User: This site on an Hpt domain-containing protein from an unclassified Roseinatronobacter is helical, with greasy side chains lying among acids and histidines. How does a nanobody cover the hydrophobic parts without stranding polar groups?
Target: MTSEVLDHETLAALLEAGGIEIAAALAEQLTNDFTRIHDSADAQISRLDLGEKPDFKAIHMIAHEMKGLALTIGAHKLADVSLRAEVLARDKDGEALASHLPEFTALCDRVRDALEQSIESLIT
Starting nanobody: QVQLQESGGGLVQAGGSLRLSCAASERISDLGNMGWFRQAPGREREFLAQINWKIGFTYYAESVKDRTTISRDNAKNTVYLEMNNLNADDTGIYFCAASRMFLLLEFVPPFYWGQGTQVTVSS

Modelled complex:
Amino acid sequence: MTSEVLDHETLAALLEAGGIEIAAALAEQLTNDFTRIHDSADAQISRLDLGEKPDFKAIHMIAHEMKGLALTIGAHKLADVSLRAEVLARDKDGEALASHLPEFTALCDRVRDALEQSIESLIT
Amino acid sequence: QVQLQESGGGLVQAGGSLRLSCAASERISDLGNMGWFRQAPGREREFLAQINWKIGFTYYAESVKDRTTISRDNAKNTVYLEMNNLNADDTGIYFCAASRMFLLLEFVPPFYWGQGTQVTVSS
């Protein structure tokens, strides 16, 4: 199953490369890592909603990690959006970053749903 | 805070082997991926190998996979790199690196790095 936000074939190839013996453990680790990073991003949005200044170091790390995970699982749009967030945080462009973060986390929501569906079909 | 310390570098003869160790100063059970990079004089840092110790996943750069082995000793909290059939092009500083999450480290450099250990291959 291929979706607009996740390349199912890329995820399938990764799980097959690890072999059947570790596929379930790898899928679980990918899901746990995604959830942790996504939750961290939501926490940063909550800080901004409360009027706090962006934590550029934290956001840079979150974006860097999500970019890497997105490339690993075949979520190429999320990788692009993550790279933009990483650059904005590195450059400390708070206004642009605050405008970008809601789009970033909304795409994370879509990828999470697609990832769960794709893993379920592959691990059954 | 993760601190990584490499050891095992030095002078080796062409055709010989290297065996490097990387130990973490903090609890390493939280590190999902560890890997090795190197930097030759005047060149950019190059990915060599990675291991996810919990699930046994290994991945090697194509250029070195035929002669390289990454391994881990869970009891010693240490990751090893072994590389055979060395030549002058293998001279450089070798770095241990780590990530708390599963990544393919070839595409995204992790945030945790050791200080590096020099390997010099004599021709």

Expert: That depends on each side chain's fit. All structures and binding effects here are predicted, not measured. Numbering is sequential along each chain, not an antibody scheme. Swaps are in the binder, and each mutant is compared with the baseline, the best design so far.

User: Take F57R, F102E and P109Y. F57 in CDR2 lies against target L14, G18 and I22. In CDR3, F102 contacts target L14, L26, L30 and T72, its backbone hydrogen-bonding to D33, and P109 grazes H64. Do these swaps improve binding, or are they a liability?

Expert: A severe predicted liability, leaving no reliable pose. Putting charges against hydrophobic surfaces is a plausible cause.

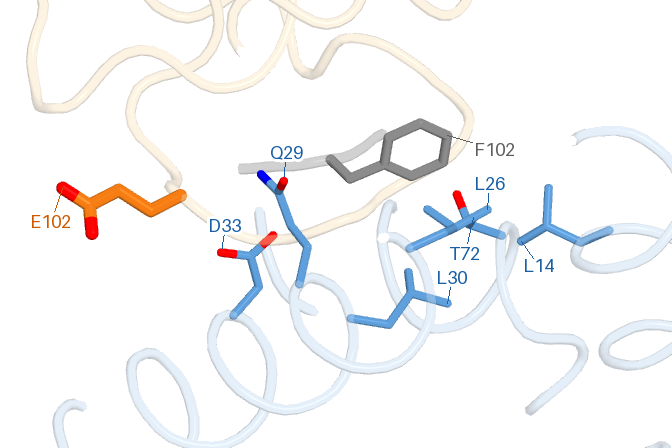
F102E laid onto the earlier design's pose near target L14, L26, L30 and D33, with old side chain gray, new orange and target residues blue. Here and below, any dashes link polar atoms that lie close in one sampled model; the text counts only contacts that most of the models share.

User: In CDR1, G32 brushes target Q29; P109 grazes H64, and P110 has no steady partner. Does G32L, P109R and P110A weaken or strengthen the association?

Expert: It greatly weakens it in the prediction, with no settled placement. Losing two prolines may loosen CDR3.

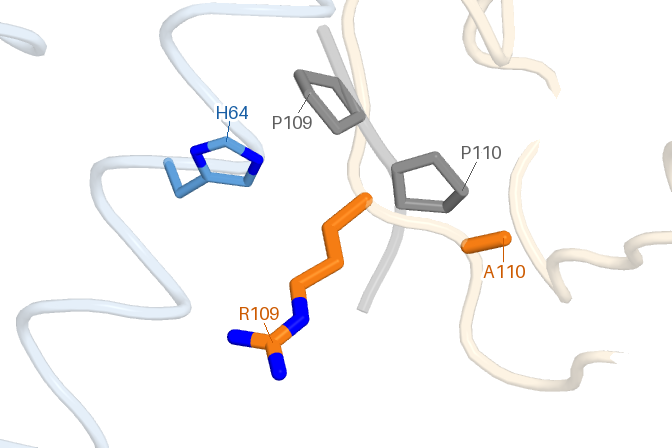
P109R and P110A with target H64.

User: L104's backbone hydrogen-bonds to target T72. Would L104Y, plus P110S at that noncontacting proline, make the binder better?

Expert: Probably not; it looks far worse. Without a trustworthy pose, contacts cannot say why.

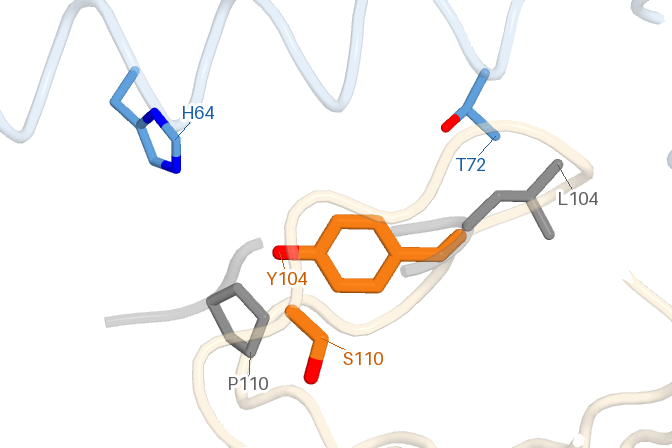
L104Y and P110S with target H64 and T72.

User: F57 covers the target's I22 patch, F107 skims L71, and F111 rests on M61 and H64. Briefly: F57L, F107E and F111Y, and binding?

Expert: Essentially no predicted effect, so the baseline stays. L57 keeps only I22, E107 has no stable contact, and Y111 adds packing and a hydrogen bond with target H60. Gains and losses may cancel.

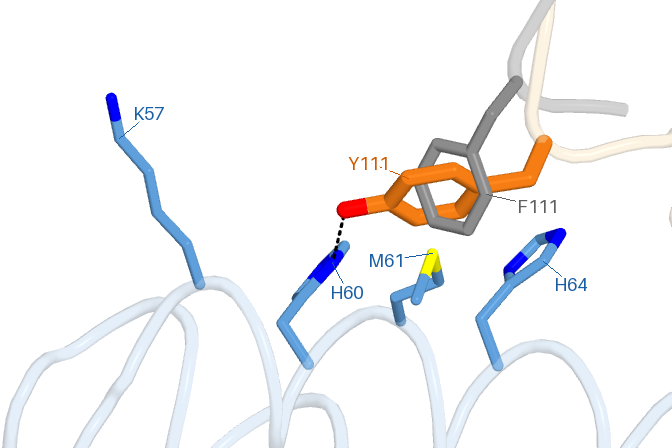
F111Y with target H60, M61 and H64.

User: F102 sits among target leucines, P109 near H64, and F111 on M61 and H64. Are F102M, P109F and F111W an improvement or a liability?

Expert: A major liability, computationally; no convincing pose emerges. All three stay hydrophobic, so shape may matter as much as greasiness.

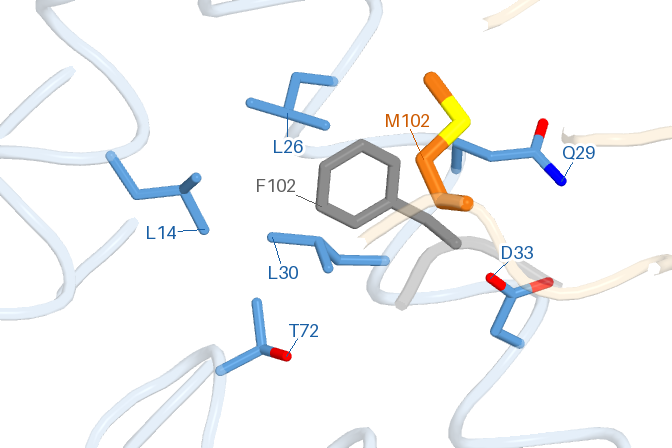
F102M with target L14, L26, L30 and T72.

User: N52 skims target Q29, F57 covers I22, and L103 lies on G68. Do N52F, F57S and L103V weaken or strengthen the association?

Expert: They are predicted to weaken it sharply. The pose is uncertain, so no single swap can be blamed.

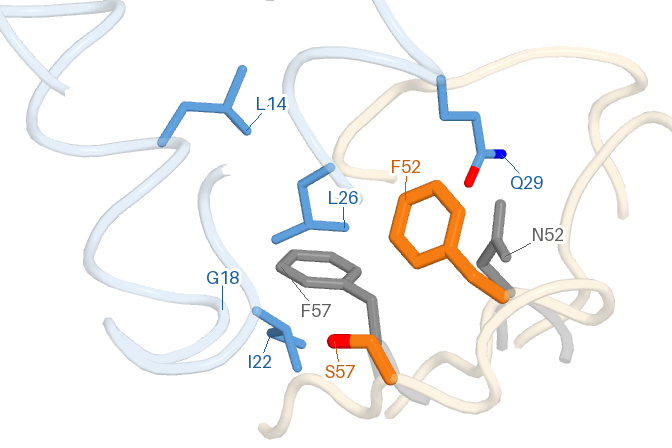
F57S and N52F with target L14, I22 and Q29.

User: K54 in CDR2 has no steady partner, and P109 only grazes target H64. Would K54N with P109D make the binder better?

Expert: Probably not; it looks much worse, with no dependable pose. Such sparse original contacts don't explain it.

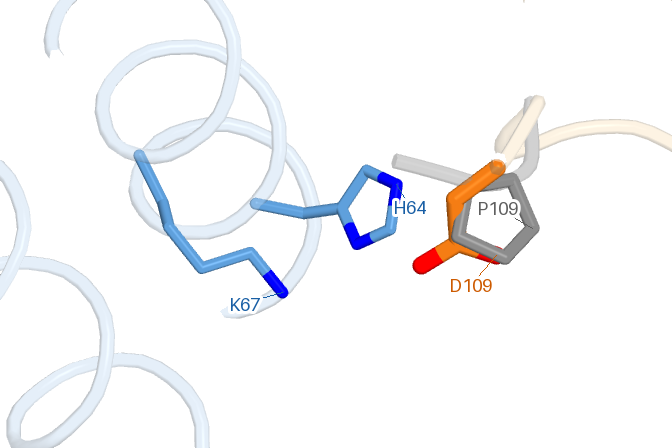
P109D with target H64 and K67.

User: M101 contacts target D33, I37, E65 and L69, L103 lies on G68, and F107 skims L71. M101V, L103V and F107Y, and binding?

Expert: They improve it in the model, and this becomes the baseline. Both valines keep their predecessors' partners, Y107 has no stable contact, and F57 loses target L14. Compact, branched side chains may fit with less flexibility to lose, though no swap is isolated.

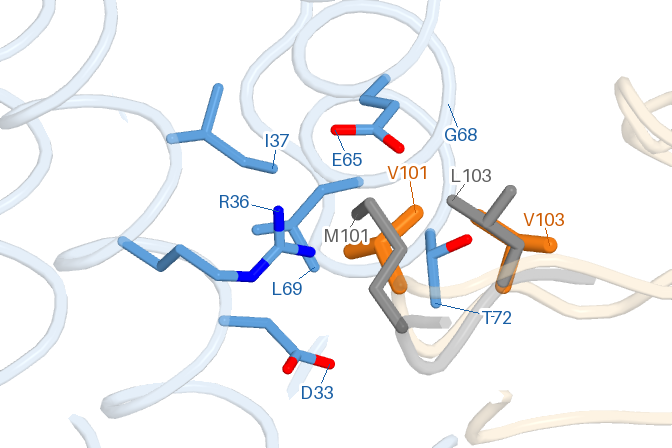
M101V and L103V with target D33, I37, E65, G68 and L69.

User: W53 has no steady partner, K54 now brushes target Q29, and P109 grazes H64. Do W53L, K54N and P109D help binding or hinder it?

Expert: They are predicted to help, and all three carry forward. D109's backbone hydrogen-bonds to target H64, while L53 and N54 engage no more than their predecessors. K54N and P109D fared badly earlier, so W53L or the revised CDR3 apparently changes their effect.

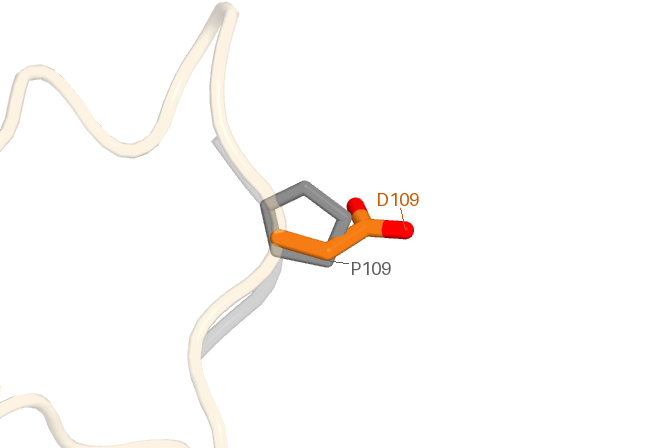
P109D, with no target residue close enough to draw.

User: N33 makes no stable contact, V108 rests on target G68 and L71, and F111 on M61 and H64. Does N33T, V108F and F111Y weaken or strengthen the association?

Expert: It weakens it, by prediction. Y111 again bonds to target H60 and T33 stays unengaged, but F108 loses both partners, and binder V101 loses E65. A ring may not fit where valine did.

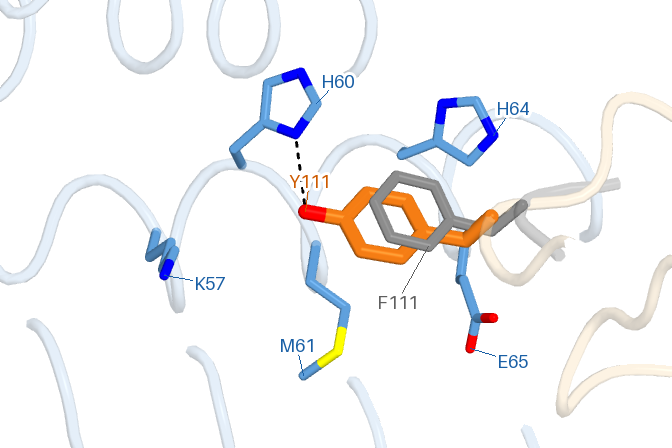
F111Y with target H60, M61, H64 and E65.

User: F102 fills the target's leucine patch, L104 touches L14 and bonds to T72, and P110 skims H64. Would F102W, L104N and P110A make it better?

Expert: Probably not; it looks far worse. W102 loses target L26 and L30, and N104 loses L14, although both backbone bonds survive and A110 still skims H64. Lost hydrophobic packing is the likely cost.

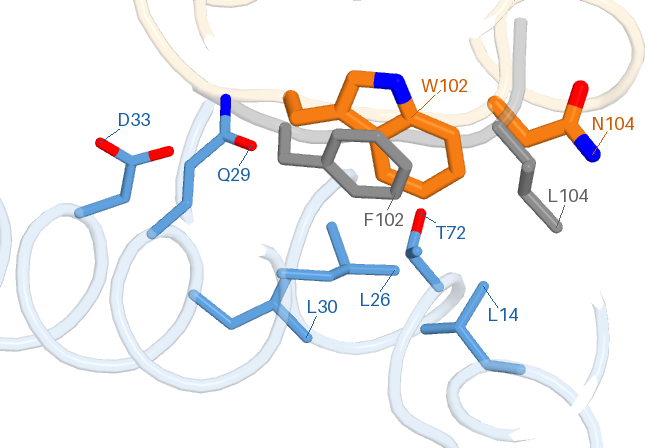
F102W and L104N with target L14, L26, L30 and T72.

User: Neither L31 nor N33 in CDR1 has a steady partner, while F111 rests on target M61 and H64. L31F, N33T and F111Y, and binding?

Expert: Predicted binding improves, giving a new baseline. Y111 bonds to target H60. F31 and T33 stay unengaged, yet binder S99 now hydrogen-bonds to target E65, and R100's backbone to R36 and E65, suggesting indirect loop positioning. The earlier mutant with N33T and F111Y probably suffered from V108F or from lacking L31F.

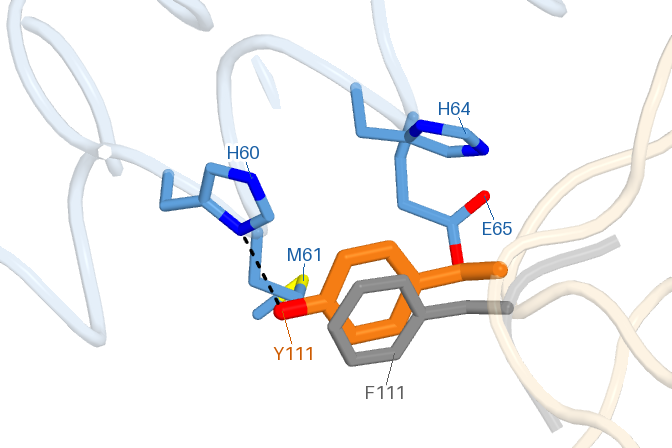
F111Y with target H60, M61 and H64.

User: F57 contacts target G18 and I22. R100 lies against E65, its backbone bonding to R36 and E65, and D109's backbone bonds to H64. Are F57L, R100K and D109P a gain or a liability?

Expert: A predicted liability. Those backbone bonds persist, but K100 stops packing against target E65 and L57 keeps only I22. These losses may contribute, though the cause is unresolved.

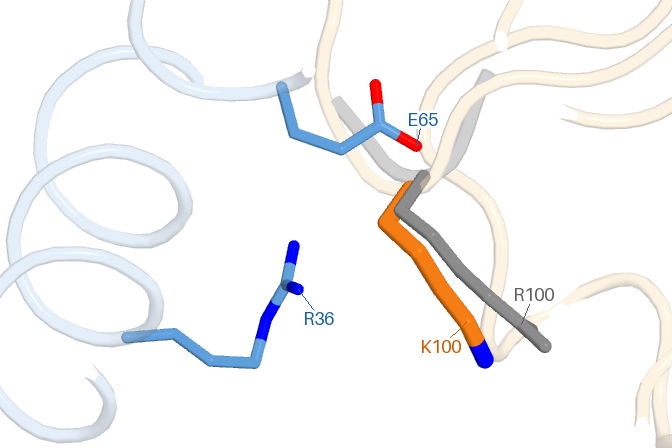
R100K with target R36 and E65.

User: V101 contacts target D33, I37 and E65, L104 holds L14 and T72, and P110 skims H64. Do V101L, L104A and P110G weaken or strengthen the association?

Expert: They weaken it greatly in the model. L101 keeps its partners, A104 holds T72 but loses L14, and G110 disengages. Backbone bonds from binder R100 to R36 and D109 to H64 vanish, perhaps because glycine slackens the loop.

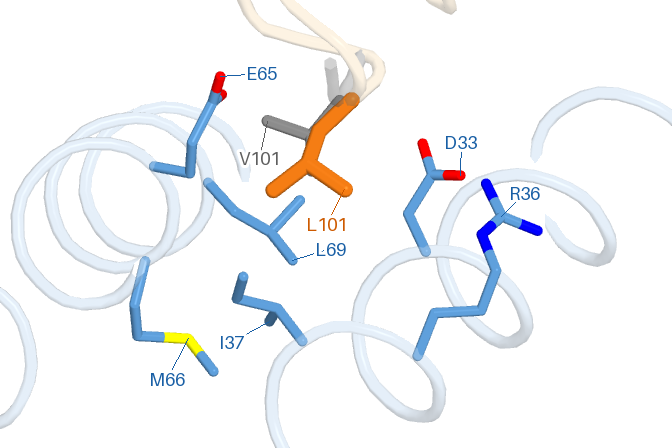
V101L with target D33, I37 and E65.

User: V103 lies on target G68, Y111 engages H60, M61 and H64, and Y112 brushes M61 and E65. Would V103N, Y111L and Y112F make it better?

Expert: Probably not; it looks worse. N103 only skims the helix, L111 loses H60, F112 disengages, and binder S99 and R100 release target E65. Asparagine may suit the bare surface at G68 poorly, and leucine has no hydroxyl to offer H60.

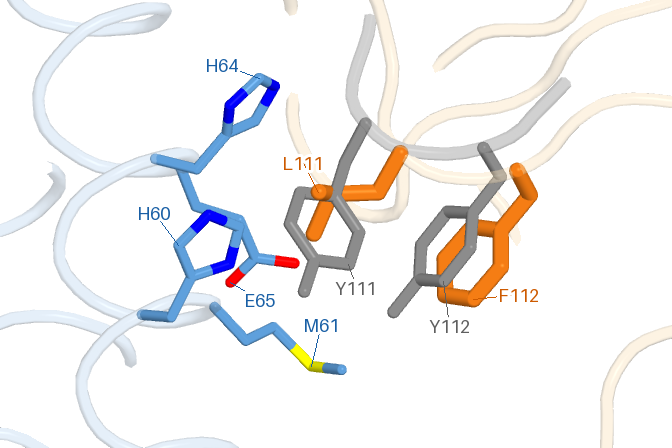
Y111L and Y112F with target H60, M61, H64 and E65.

User: G32 now has no steady partner, and F57 contacts target G18 and I22. G32S with F57L, and binding?

Expert: The prediction improves, so both join the baseline. S32 hydrogen-bonds to target D33, and binder N52 to Q29, while L57 merely brushes I22. A small hydroxyl suits that carboxylate, making serine the likelier contributor, though it isn't tried alone.

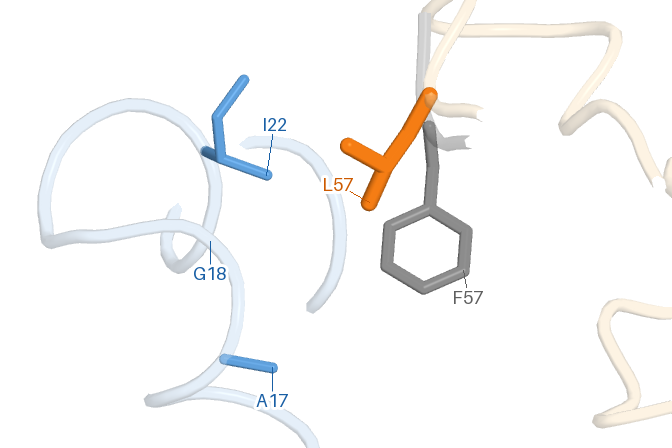
F57L with target A17, G18 and I22.

User: I55 rests on target L26, L104 on L14, and P110 skims H64. Do I55H, L104Y and P110Q improve binding, or are they a liability?

Expert: A large predicted liability. H55 trades L26 for I22 and A25, bonding to A25's backbone; Y104 only grazes L14, and Q110 still skims H64. Binder S99, R100 and V101 lose hold of target E65. The new bond apparently cannot repay those losses.

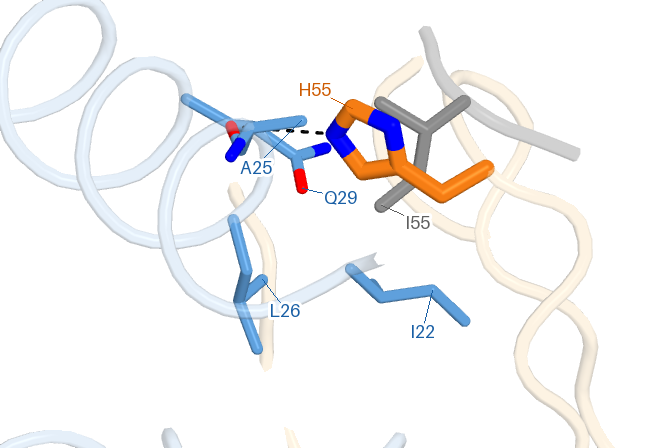
I55H with target I22, A25 and L26.

User: S32 bonds to target D33, V103 lies on G68, and D109's backbone bonds to H64. Do S32T, V103I and D109E weaken or strengthen the association?

Expert: They are expected to weaken it. I103 and E109 keep their contacts, but T32 gives up D33 to lean on Q29, and binder S99 and R100 lose their bonds to E65. Even slightly larger side chains may disturb this polar network.

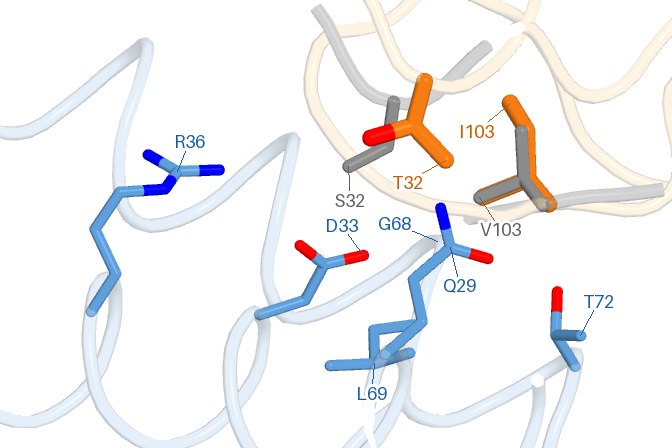
V103I and S32T with target Q29, D33 and G68.

User: Which design comes out best overall?

Expert: The baseline completed by G32S and F57L, predicted to bind far better than the start, with a confidently modelled interface.
Final nanobody: QVQLQESGGGLVQAGGSLRLSCAASERISDFSTMGWFRQAPGREREFLAQINLNIGLTYYAESVKDRTTISRDNAKNTVYLEMNNLNADDTGIYFCAASRVFVLLEYVDPYYWGQGTQVTVSS

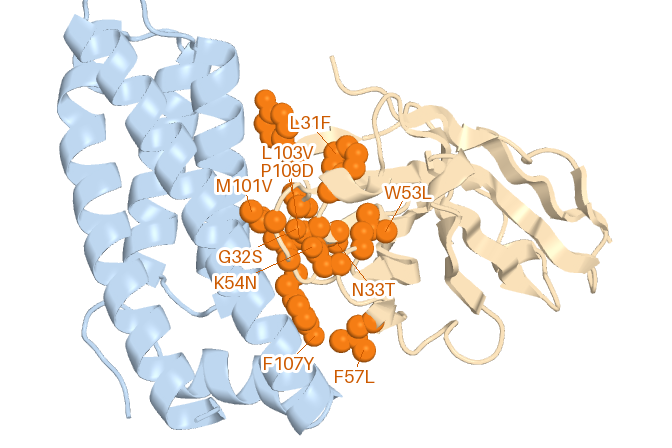
The final complex, target pale blue and binder pale orange, with side chains that differ from the start as orange spheres.

User: So what does this target want from a binder?

Expert: The predictions favor a hydrophobic core: binder F102 against target L14, L26, L30 and T72, flanked by I55 on L26 and L104 on L14. Compact valines suit binder 101, against target I37 and L69, and 103 and 108, over G68.

Around that core, they favor polar partners: binder S32 for target D33, N52 and N54 for Q29, S99 for E65, and Y111 for H60, plus backbone bonds from R100, F102 and D109.

They disfavor replacing F102, L104 or P110, placing a ring at 108, or disturbing the bonds to target E65. Because the swaps come in groups, each individual preference remains an inference.